The site on peptidase M4 from Burkholderiales poses a problem of mixed chemistry. Its loops and strands set charged side chains and amides beside exposed isoleucines, so a binder has to cover nonpolar surface while finding partners for the polar groups it buries. The binder here is an antibody Fv, numbered sequentially along each chain rather than by an antibody scheme.

Target sequence: MKILRLLLMSVLLASAAGGLRADDDDQHDRARAAMAAGQIKPLGEILYQVEQRYMGRVVKTELERDNEIWIYELKLLPPNGRVYKLKINAQTGRIIGSKGQVQEKR

Starting design: VH: QVQLVQSGAEVKKPGASVKVSCKASGYLSKKDTINWVRQAPGQGLEWMGDILMDAGITQYDKKFQGRVTMTRDTSISTAYMELSRLRSDDTAVYYCARGREGGLYSVGFDVWGQGTTVTVSS VL: DIQMTQSPSFLSASVGDRVTITCRASQGINKFLAWYQQKPEKAPKRLIYAASKLASGVPSRFSGSGSGTEFTLTISSLQPEDFATYYCQQLRWVTWTFGQGTKLEIK

Co-folded model of the target and the binder:
């Protein structure tokens, strides 16, 4: 099992971080191309849907590739402080995995 | 080559529950889902929900929330859909269908079970 | 939720005709769309996925096109076995919504 992890997305204030990682450029280019081709959904669309159904503020995002599937991994910090993670198919928006106590909104 | 084989027809009274099984003859990948779709007489197709077979994670259409439960038993490659508090308008053919997570775009439902007729009458 | 509207709801045509069925999404779905054929008392069969890709074993007279909100299924030369009901399905966001169907009858 080979899992490629990309730390692509700054959710809010991205400092001028362009070009600092030469060895990650191919993975960032692949993700950019996939997004431009409409293969994956922009993170903002994913965050909007997640915030409609799940408690907590998204405090970290990662974009992974597992075989031919792009996966957003989101870390959520709910009011009770019990952090949990969601893995989401970036192509469909479907939740495909989780870690910790998932907290759905009523 | 995967085939989906469903349990037989059911006749139920209002207020009862029904549980339909869907067995995959063949192997399923880690990313396969089983989707449940129903069709009332003379009507179109209505997606009810799905289950990710490996992880057991479910999603339901809001219309069925609170009445439907989807489960699976991976040791026998079988998915189940249980619908409770049946009403006469739940009379329909219930299909299971394989979907798949991943790929360039979703490929839709490539394999369908034969359907299970559920009749709800007093 | 994304609503899918097909037109026409009913279509009558002769063997050999070119038939076009349309499907409209209430919001953009890119190419996340599939087409299904359902014959009486049978399960649906996938014809097209990703808006335009022909499923394995489906005759080449079937084709799909479109992107965004407007999609078409075309049968280039209608055959007697094409008498069926046709459904589109959006696959961009769960829930996986179907159109209401188009019943195609052969004259």

All structures and outcomes described here are computed predictions, and none has been measured. At the start, the heavy chain meets target Asp66, Arg94 and Ile96, among others, while the light chain lies against target Lys41, Glu45 and Thr92. Each candidate is made from the best design so far, the incumbent, and compared with it.

## Candidate 1: heavy-chain T33D and I57E

Heavy-chain Thr33 grazes target Arg94, while heavy-chain Ile57 rests on target Ile96 and makes a backbone hydrogen bond to Arg94. With both made acidic, predicted affinity falls sharply. The complex has no reliable modelled arrangement, so the contacts cannot explain the loss or assign it to either swap.

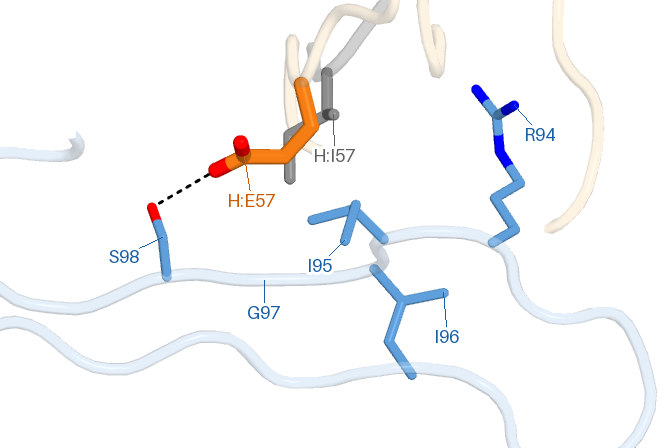
Heavy-chain I57E near target Arg94 through Ser98, with the old side chain gray, the new one orange and target residues blue. Dashes in these pictures mark polar contacts in a single prediction; the text follows the consensus of the predictions, so the two can differ.

## Candidate 2: light-chain N30D

Light-chain Asn30, in CDR-L1, only brushes target Gly38. Predicted affinity is about the same with aspartate, and the incumbent stays. The new residue makes no lasting contact, and heavy-chain Gly103 loses its backbone hydrogen bond to target Gln91. The added charge is probably too peripheral to matter in this pose.

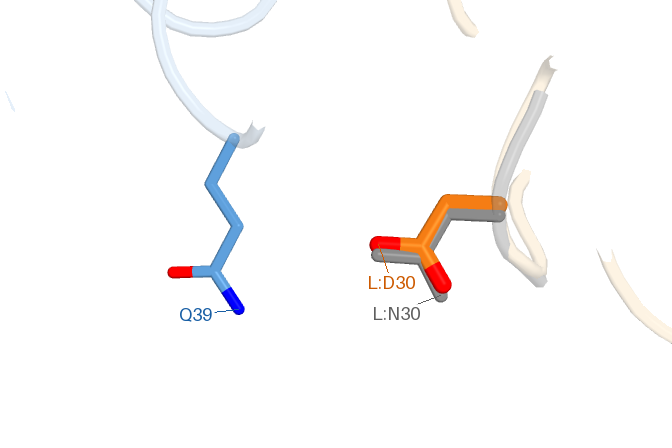
Light-chain N30D near target Gln39, with the old binder overlaid on the new pose.

## Candidate 3: heavy-chain Y105E and S106F

In CDR-H3, Tyr105 hydrogen-bonds to the backbone of target Ala37, while Ser106 has no regular partner. The two swaps leave predicted affinity essentially unchanged and are not kept. Heavy-chain Glu105 merely skims target Gln91, heavy-chain Phe106 lies against target Thr92, and light-chain Trp93 gains a hydrogen bond to target Gln49. Gains and losses may cancel, or both may be small.

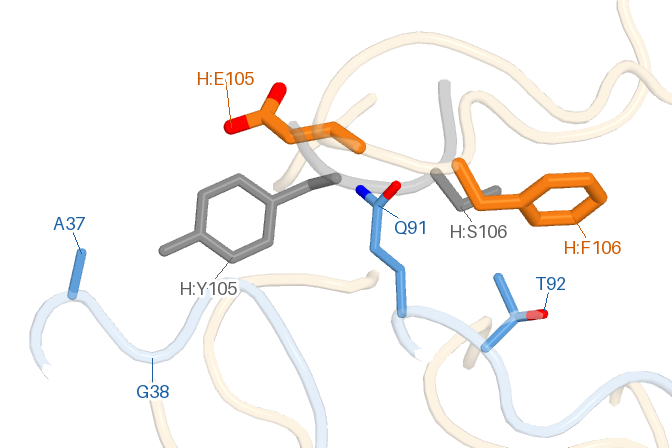
Heavy-chain Y105E and S106F with target Ala37, Gly38, Gln91 and Thr92.

## Candidate 4: light-chain W96L

Light-chain Trp96, in CDR-L3, sits against target Thr92. With leucine, predicted affinity rises, and this candidate becomes the incumbent. Leu96 contacts target Arg94 instead. Light-chain Phe32 now meets Thr92, light-chain Arg92 hydrogen-bonds to the backbone of target Gln91, and the backbone of heavy-chain Thr58 bonds to target Arg53. A smaller hydrophobic side chain may let both chains settle more closely.

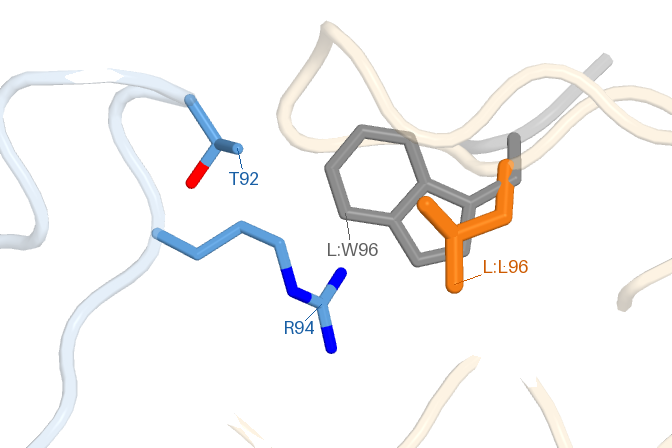
Light-chain W96L beside target Thr92 and Arg94.

## Candidate 5: heavy-chain I57Y

In the incumbent, Ile57 of CDR-H2 leans on target Ile95. Tyrosine is predicted to diminish binding greatly. It touches target Ile96 and Gly97 and forms hydrogen bonds with Arg94 and Ser98, while heavy-chain Lys31 gains a salt bridge to target Glu68. However, the Thr58, Phe32 and Arg92 contacts that the binder gained with W96L all disappear. Accommodating the ring seems to cost more than its local contacts return.

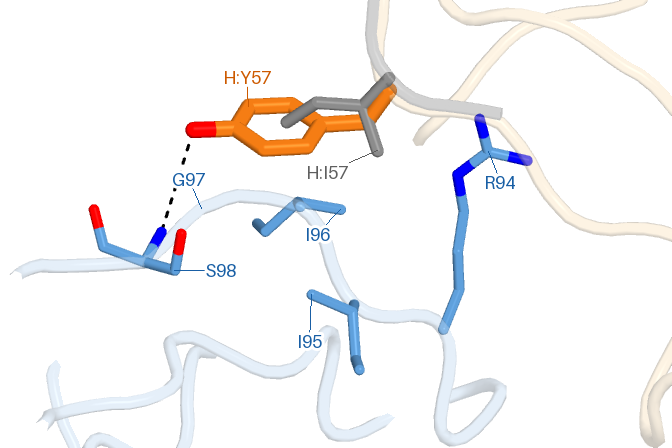
Heavy-chain I57Y along target Arg94 through Ser98, with the old binder overlaid on the new pose.

## Candidate 6: light-chain V94W

Light-chain Val94 fits against target Gly93 and Arg94, with a backbone hydrogen bond to the latter. Predicted affinity is lower with tryptophan. The ring lies on target Gln49 and Ile95 instead, and the bonds from heavy-chain Thr58 to target Arg53 and from light-chain Arg92 to target Gln91 are lost. A compact side chain probably suits this target loop better.

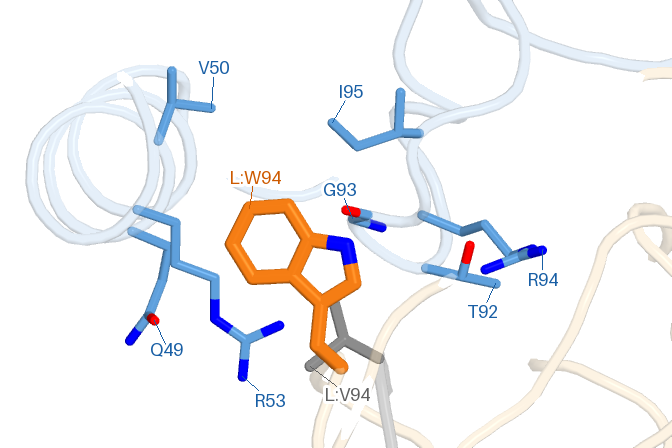
Light-chain V94W among target Gln49, Arg53, Gly93, Arg94 and Ile95.

## Candidate 7: light-chain R92W

Light-chain Arg92 hydrogen-bonds to the backbones of target Gly38 and Gln91, and lies against target Lys41 despite their like charges. Predicted affinity decreases with the swap. Trp92 contacts Lys41 and target Glu45 and bonds to Lys41 through its backbone, but the pose shifts, trading several contacts for others. Arginine's bridge between two target loops is apparently worth more than relief from the repulsion.

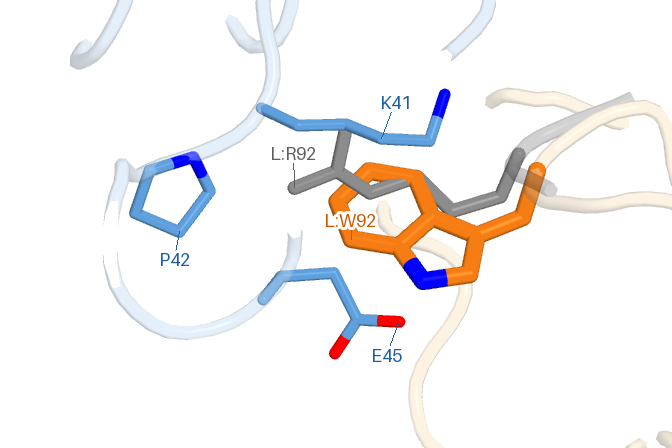
Light-chain R92W near target Lys41, Pro42 and Glu45, with the old binder overlaid on the new pose.

## Candidate 8: heavy-chain G103S

Heavy-chain Gly103, in CDR-H3, makes only glancing contact with target Asn67, Glu68, Ile69 and Gln91. Serine is predicted to boost binding and is carried forward. Its backbone hydrogen-bonds to Gln91, while the backbone of heavy-chain Leu104 switches from Gln91 to Glu68. Because these bonds use the main chain, the benefit may come from serine restricting the shape of a flexible loop.

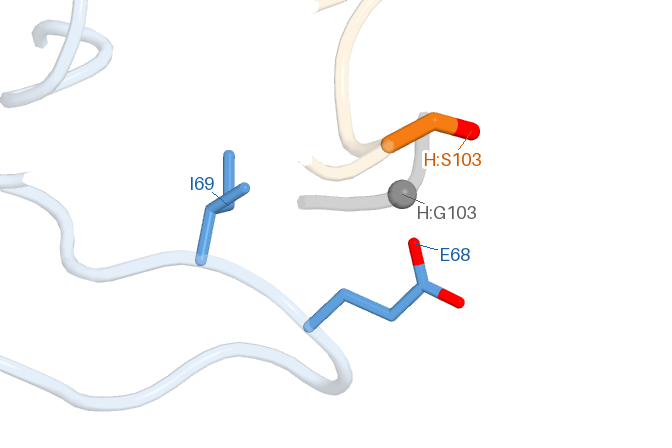
Heavy-chain G103S beside target Glu68 and Ile69.

## Candidate 9: heavy-chain Y105H

Heavy-chain Tyr105 now hydrogen-bonds to target Gln39 and, through its backbone, to target Gln91. Predicted affinity is much lower with histidine. His105 rests on target Thr92 and makes neither bond, and heavy-chain Leu104 loses its bond to target Glu68. The shorter ring may fail to reach Gln39. Candidate 3 tolerates losing the tyrosine, but alongside a second swap and before the Gln39 bond forms.

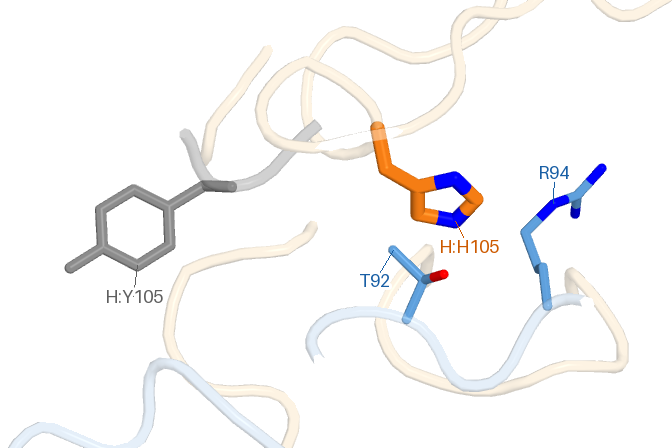
Heavy-chain Y105H near target Thr92 and Arg94, with the old binder overlaid on the new pose.

## Candidate 10: heavy-chain D50W and light-chain W93N

Heavy-chain Asp50, in CDR-H2, forms a salt bridge with target Arg94, while light-chain Trp93 only skirts target Lys41, Glu45, Thr92 and Arg94. Predicted affinity increases, and both swaps enter the incumbent.

Trp50 lies against Arg94, and Asn93 hydrogen-bonds to Lys41 and, by its backbone, to Arg94. Heavy-chain Ser106 and the backbone of light-chain Leu91 also gain bonds to Arg94, although light-chain Val94 loses its own. An aromatic face plus several neutral partners may more than replace the salt bridge, but neither swap can be credited alone.

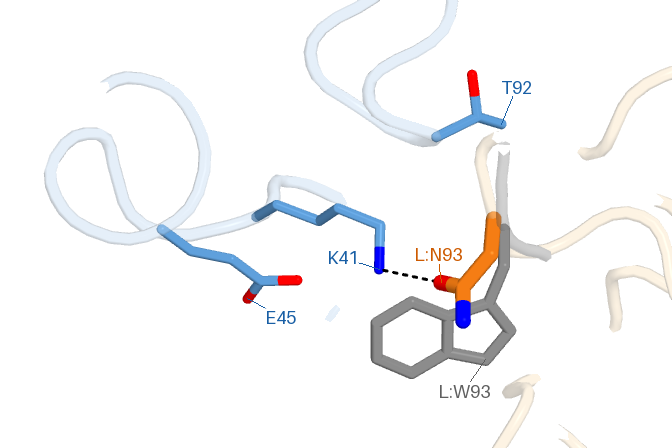
Light-chain W93N with target Lys41, Glu45 and Thr92.

## Candidate 11: heavy-chain Y105N and light-chain R92K

Heavy-chain Tyr105 bonds to target Gln39, and light-chain Arg92 spans the backbones of target Gly38 and Gln91. This candidate is inferior by the score. Asn105 has no persistent contact, and Lys92 keeps only the Gln91 bond while remaining near the positive charge of target Lys41. Heavy-chain Lys31 and Leu104 also come away from target Ile69 and Gln39, respectively. Either swap could be responsible.

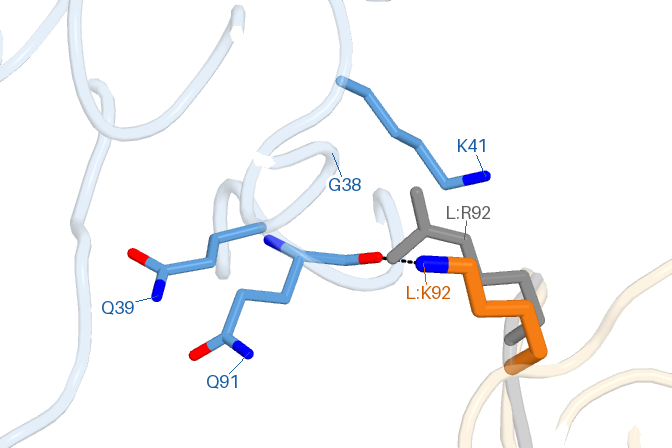
Light-chain R92K with target Gly38, Gln39, Lys41 and Gln91.

## Candidate 12: light-chain R92N

Light-chain Arg92, with its bonds to target Gly38 and Gln91, is here replaced alone by a short, neutral amide. Predicted affinity falls steeply. Asn92 makes only a backbone hydrogen bond to target Lys41, and the same heavy-chain Lys31 and Leu104 contacts are lost. All three replacements at this position break the bridge, which suggests that arginine's length and multiple hydrogen-bond donors matter.

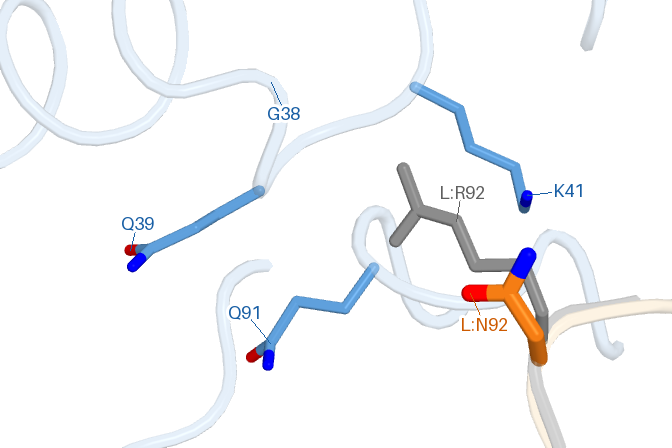
Light-chain R92N beside target Gly38, Gln39, Lys41 and Gln91.

## Candidate 13: heavy-chain E101D

Heavy-chain Glu101, in CDR-H3, has three target partners: a hydrogen bond to Asn89, a salt bridge with Arg94 and close contact with Ile96. Aspartate is predicted to diminish binding. It keeps the last two but loses Asn89, and light-chain Leu96 no longer touches Arg94. One methylene shorter, the acid probably cannot reach both polar partners at once.

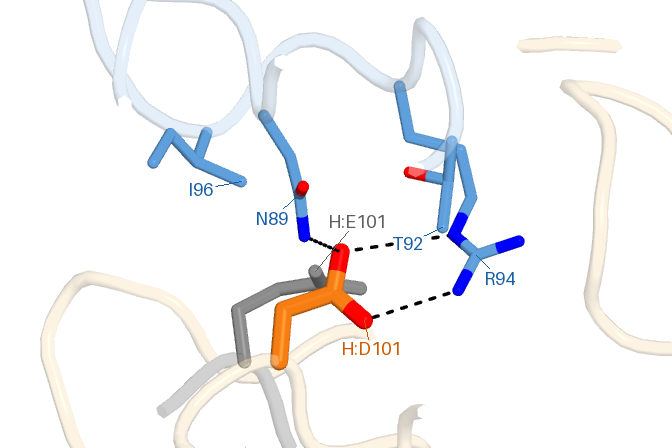
Heavy-chain E101D with target Asn89, Thr92, Arg94 and Ile96.

## Candidate 14: light-chain F32E

Light-chain Phe32, in CDR-L1, covers target Gln91 and Thr92. With glutamate, predicted affinity decreases. The new side chain hardly reaches either residue. The likely cost is the loss of a broad, flat surface against two residues that offer no positive charge to reward an acid.

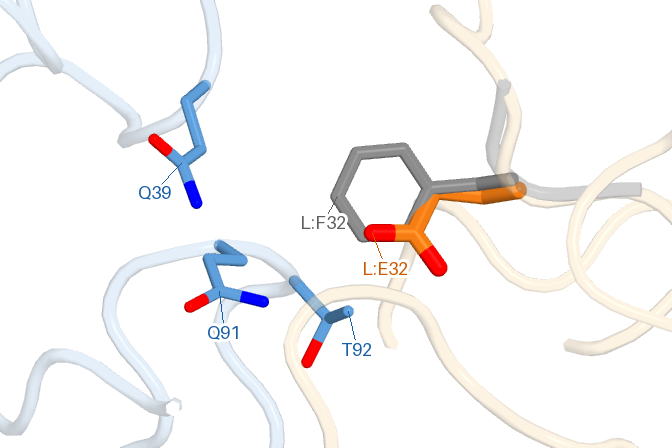
Light-chain F32E near target Gln39, Gln91 and Thr92.

## Candidate 15: heavy-chain E101Y

This swap puts an aromatic ring where heavy-chain Glu101 meets target Asn89, Arg94 and Ile96. The candidate is far inferior by the score. Tyr101 hydrogen-bonds to target Asp66 and touches target Ile69 and Ile96, but the salt bridge and the Asn89 bond are gone. Heavy-chain Lys31 loses both isoleucines, and light-chain Leu96 loses Arg94. Besides removing the charge, the ring may crowd out Lys31.

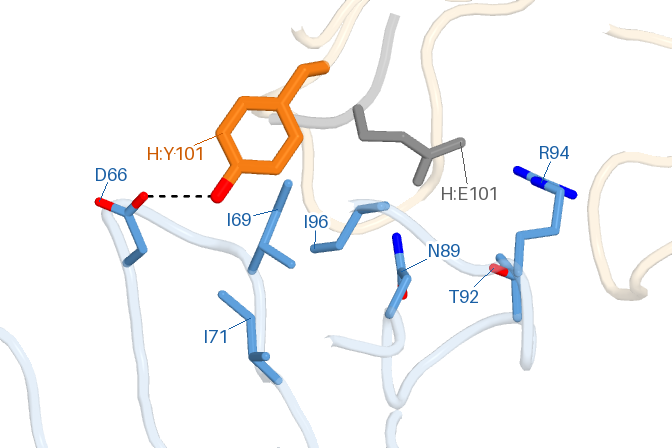
Heavy-chain E101Y among target Asp66, Ile69, Asn89, Arg94 and Ile96.

## Candidate 16: heavy-chain S106Y

Heavy-chain Ser106 hydrogen-bonds to target Arg94 in the incumbent. Predicted affinity is lower with tyrosine, which finds no stable target contact. Its hydroxyl probably sits too far out to replace serine's. The phenylalanine tolerated in candidate 3 comes with a second swap, in a design where Ser106 has no such bond to lose.

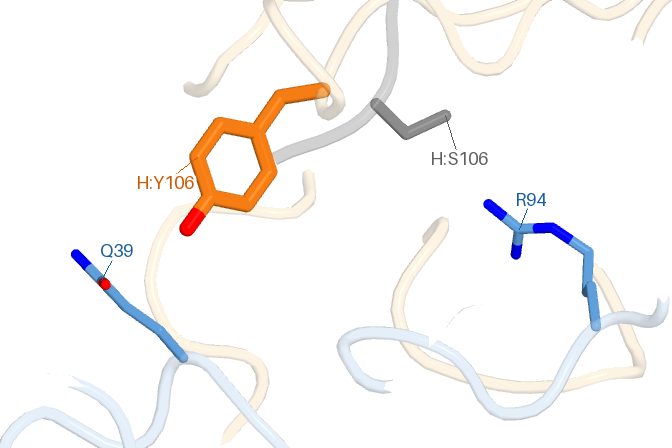
Heavy-chain S106Y near target Gln39 and Arg94.

## Candidate 17: heavy-chain E101H

Histidine takes the place of heavy-chain Glu101, the partner of target Asn89, Arg94 and Ile96. Predicted affinity falls by a wide margin. His101 still engages all three and adds a hydrogen bond to the backbone of target Ile95, but it forms no salt bridge. Heavy-chain Lys31 and Leu104 also lose target Ile69 and Gln39. A mostly neutral ring seems a poor substitute for a carboxylate beside arginine, however many contacts it makes.

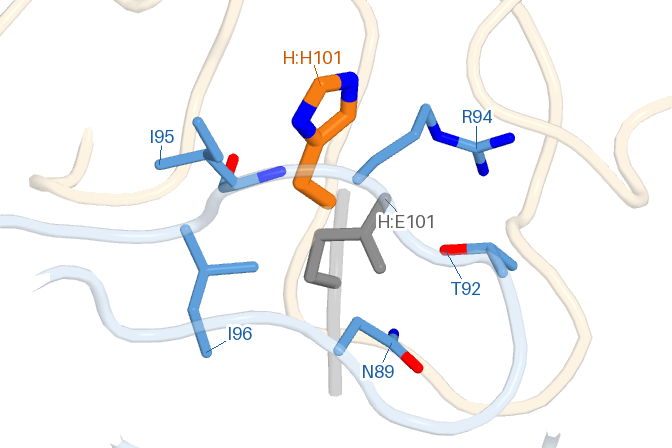
Heavy-chain E101H with target Asn89, Arg94, Ile95 and Ile96.

## The final design

The best design is candidate 10, which carries heavy-chain D50W and G103S with light-chain W93N and W96L. Its predicted affinity is much higher than that of the start, and its interface is modelled with confidence.

Final sequence: VH: QVQLVQSGAEVKKPGASVKVSCKASGYLSKKDTINWVRQAPGQGLEWMGWILMDAGITQYDKKFQGRVTMTRDTSISTAYMELSRLRSDDTAVYYCARGREGSLYSVGFDVWGQGTTVTVSS VL: DIQMTQSPSFLSASVGDRVTITCRASQGINKFLAWYQQKPEKAPKRLIYAASKLASGVPSRFSGSGSGTEFTLTISSLQPEDFATYYCQQLRNVTLTFGQGTKLEIK

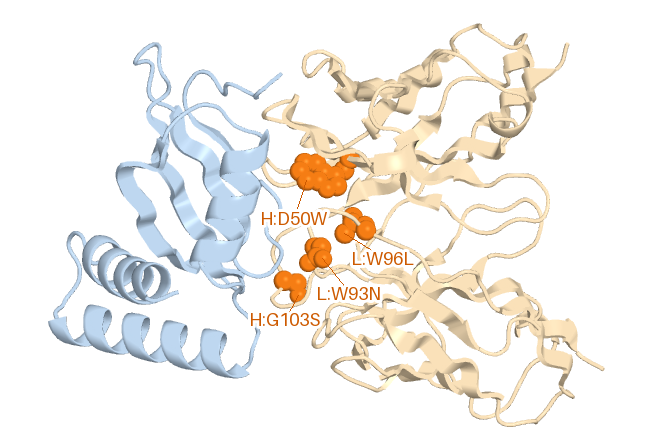
The whole final complex, with the target pale blue, the binder pale orange and side chains that differ from the start as orange spheres.

## What the predictions favor

The predictions favor a binder built around target Arg94. Heavy-chain position 101 is best served by glutamate, which has both the charge for Arg94 and the reach for target Asn89. Light-chain Val94 and Leu96 supply modest aliphatic side chains around the arginine, and heavy-chain Ser106 supplies a short hydroxyl. Heavy-chain Trp50 and light-chain Asn93 are favored as a pair.

Over the neighbouring target loops, the preferred residues are light-chain Arg92 to bridge target Gly38 and Gln91, light-chain Phe32 to cover target Gln91 and Thr92, and heavy-chain Tyr105 to reach target Gln39. Serine is preferred to glycine at heavy-chain 103, and isoleucine to tyrosine at heavy-chain 57, beside target Ile95.

The predictions argue against large rings at light-chain 94 and 96, at heavy-chain 57, and at heavy-chain 106 once its serine bonds to Arg94. They also disfavor an acid at light-chain 32 and shortening the side chains that span two partners. New local contacts are a poor guide when they come at the expense of the rest of the interface.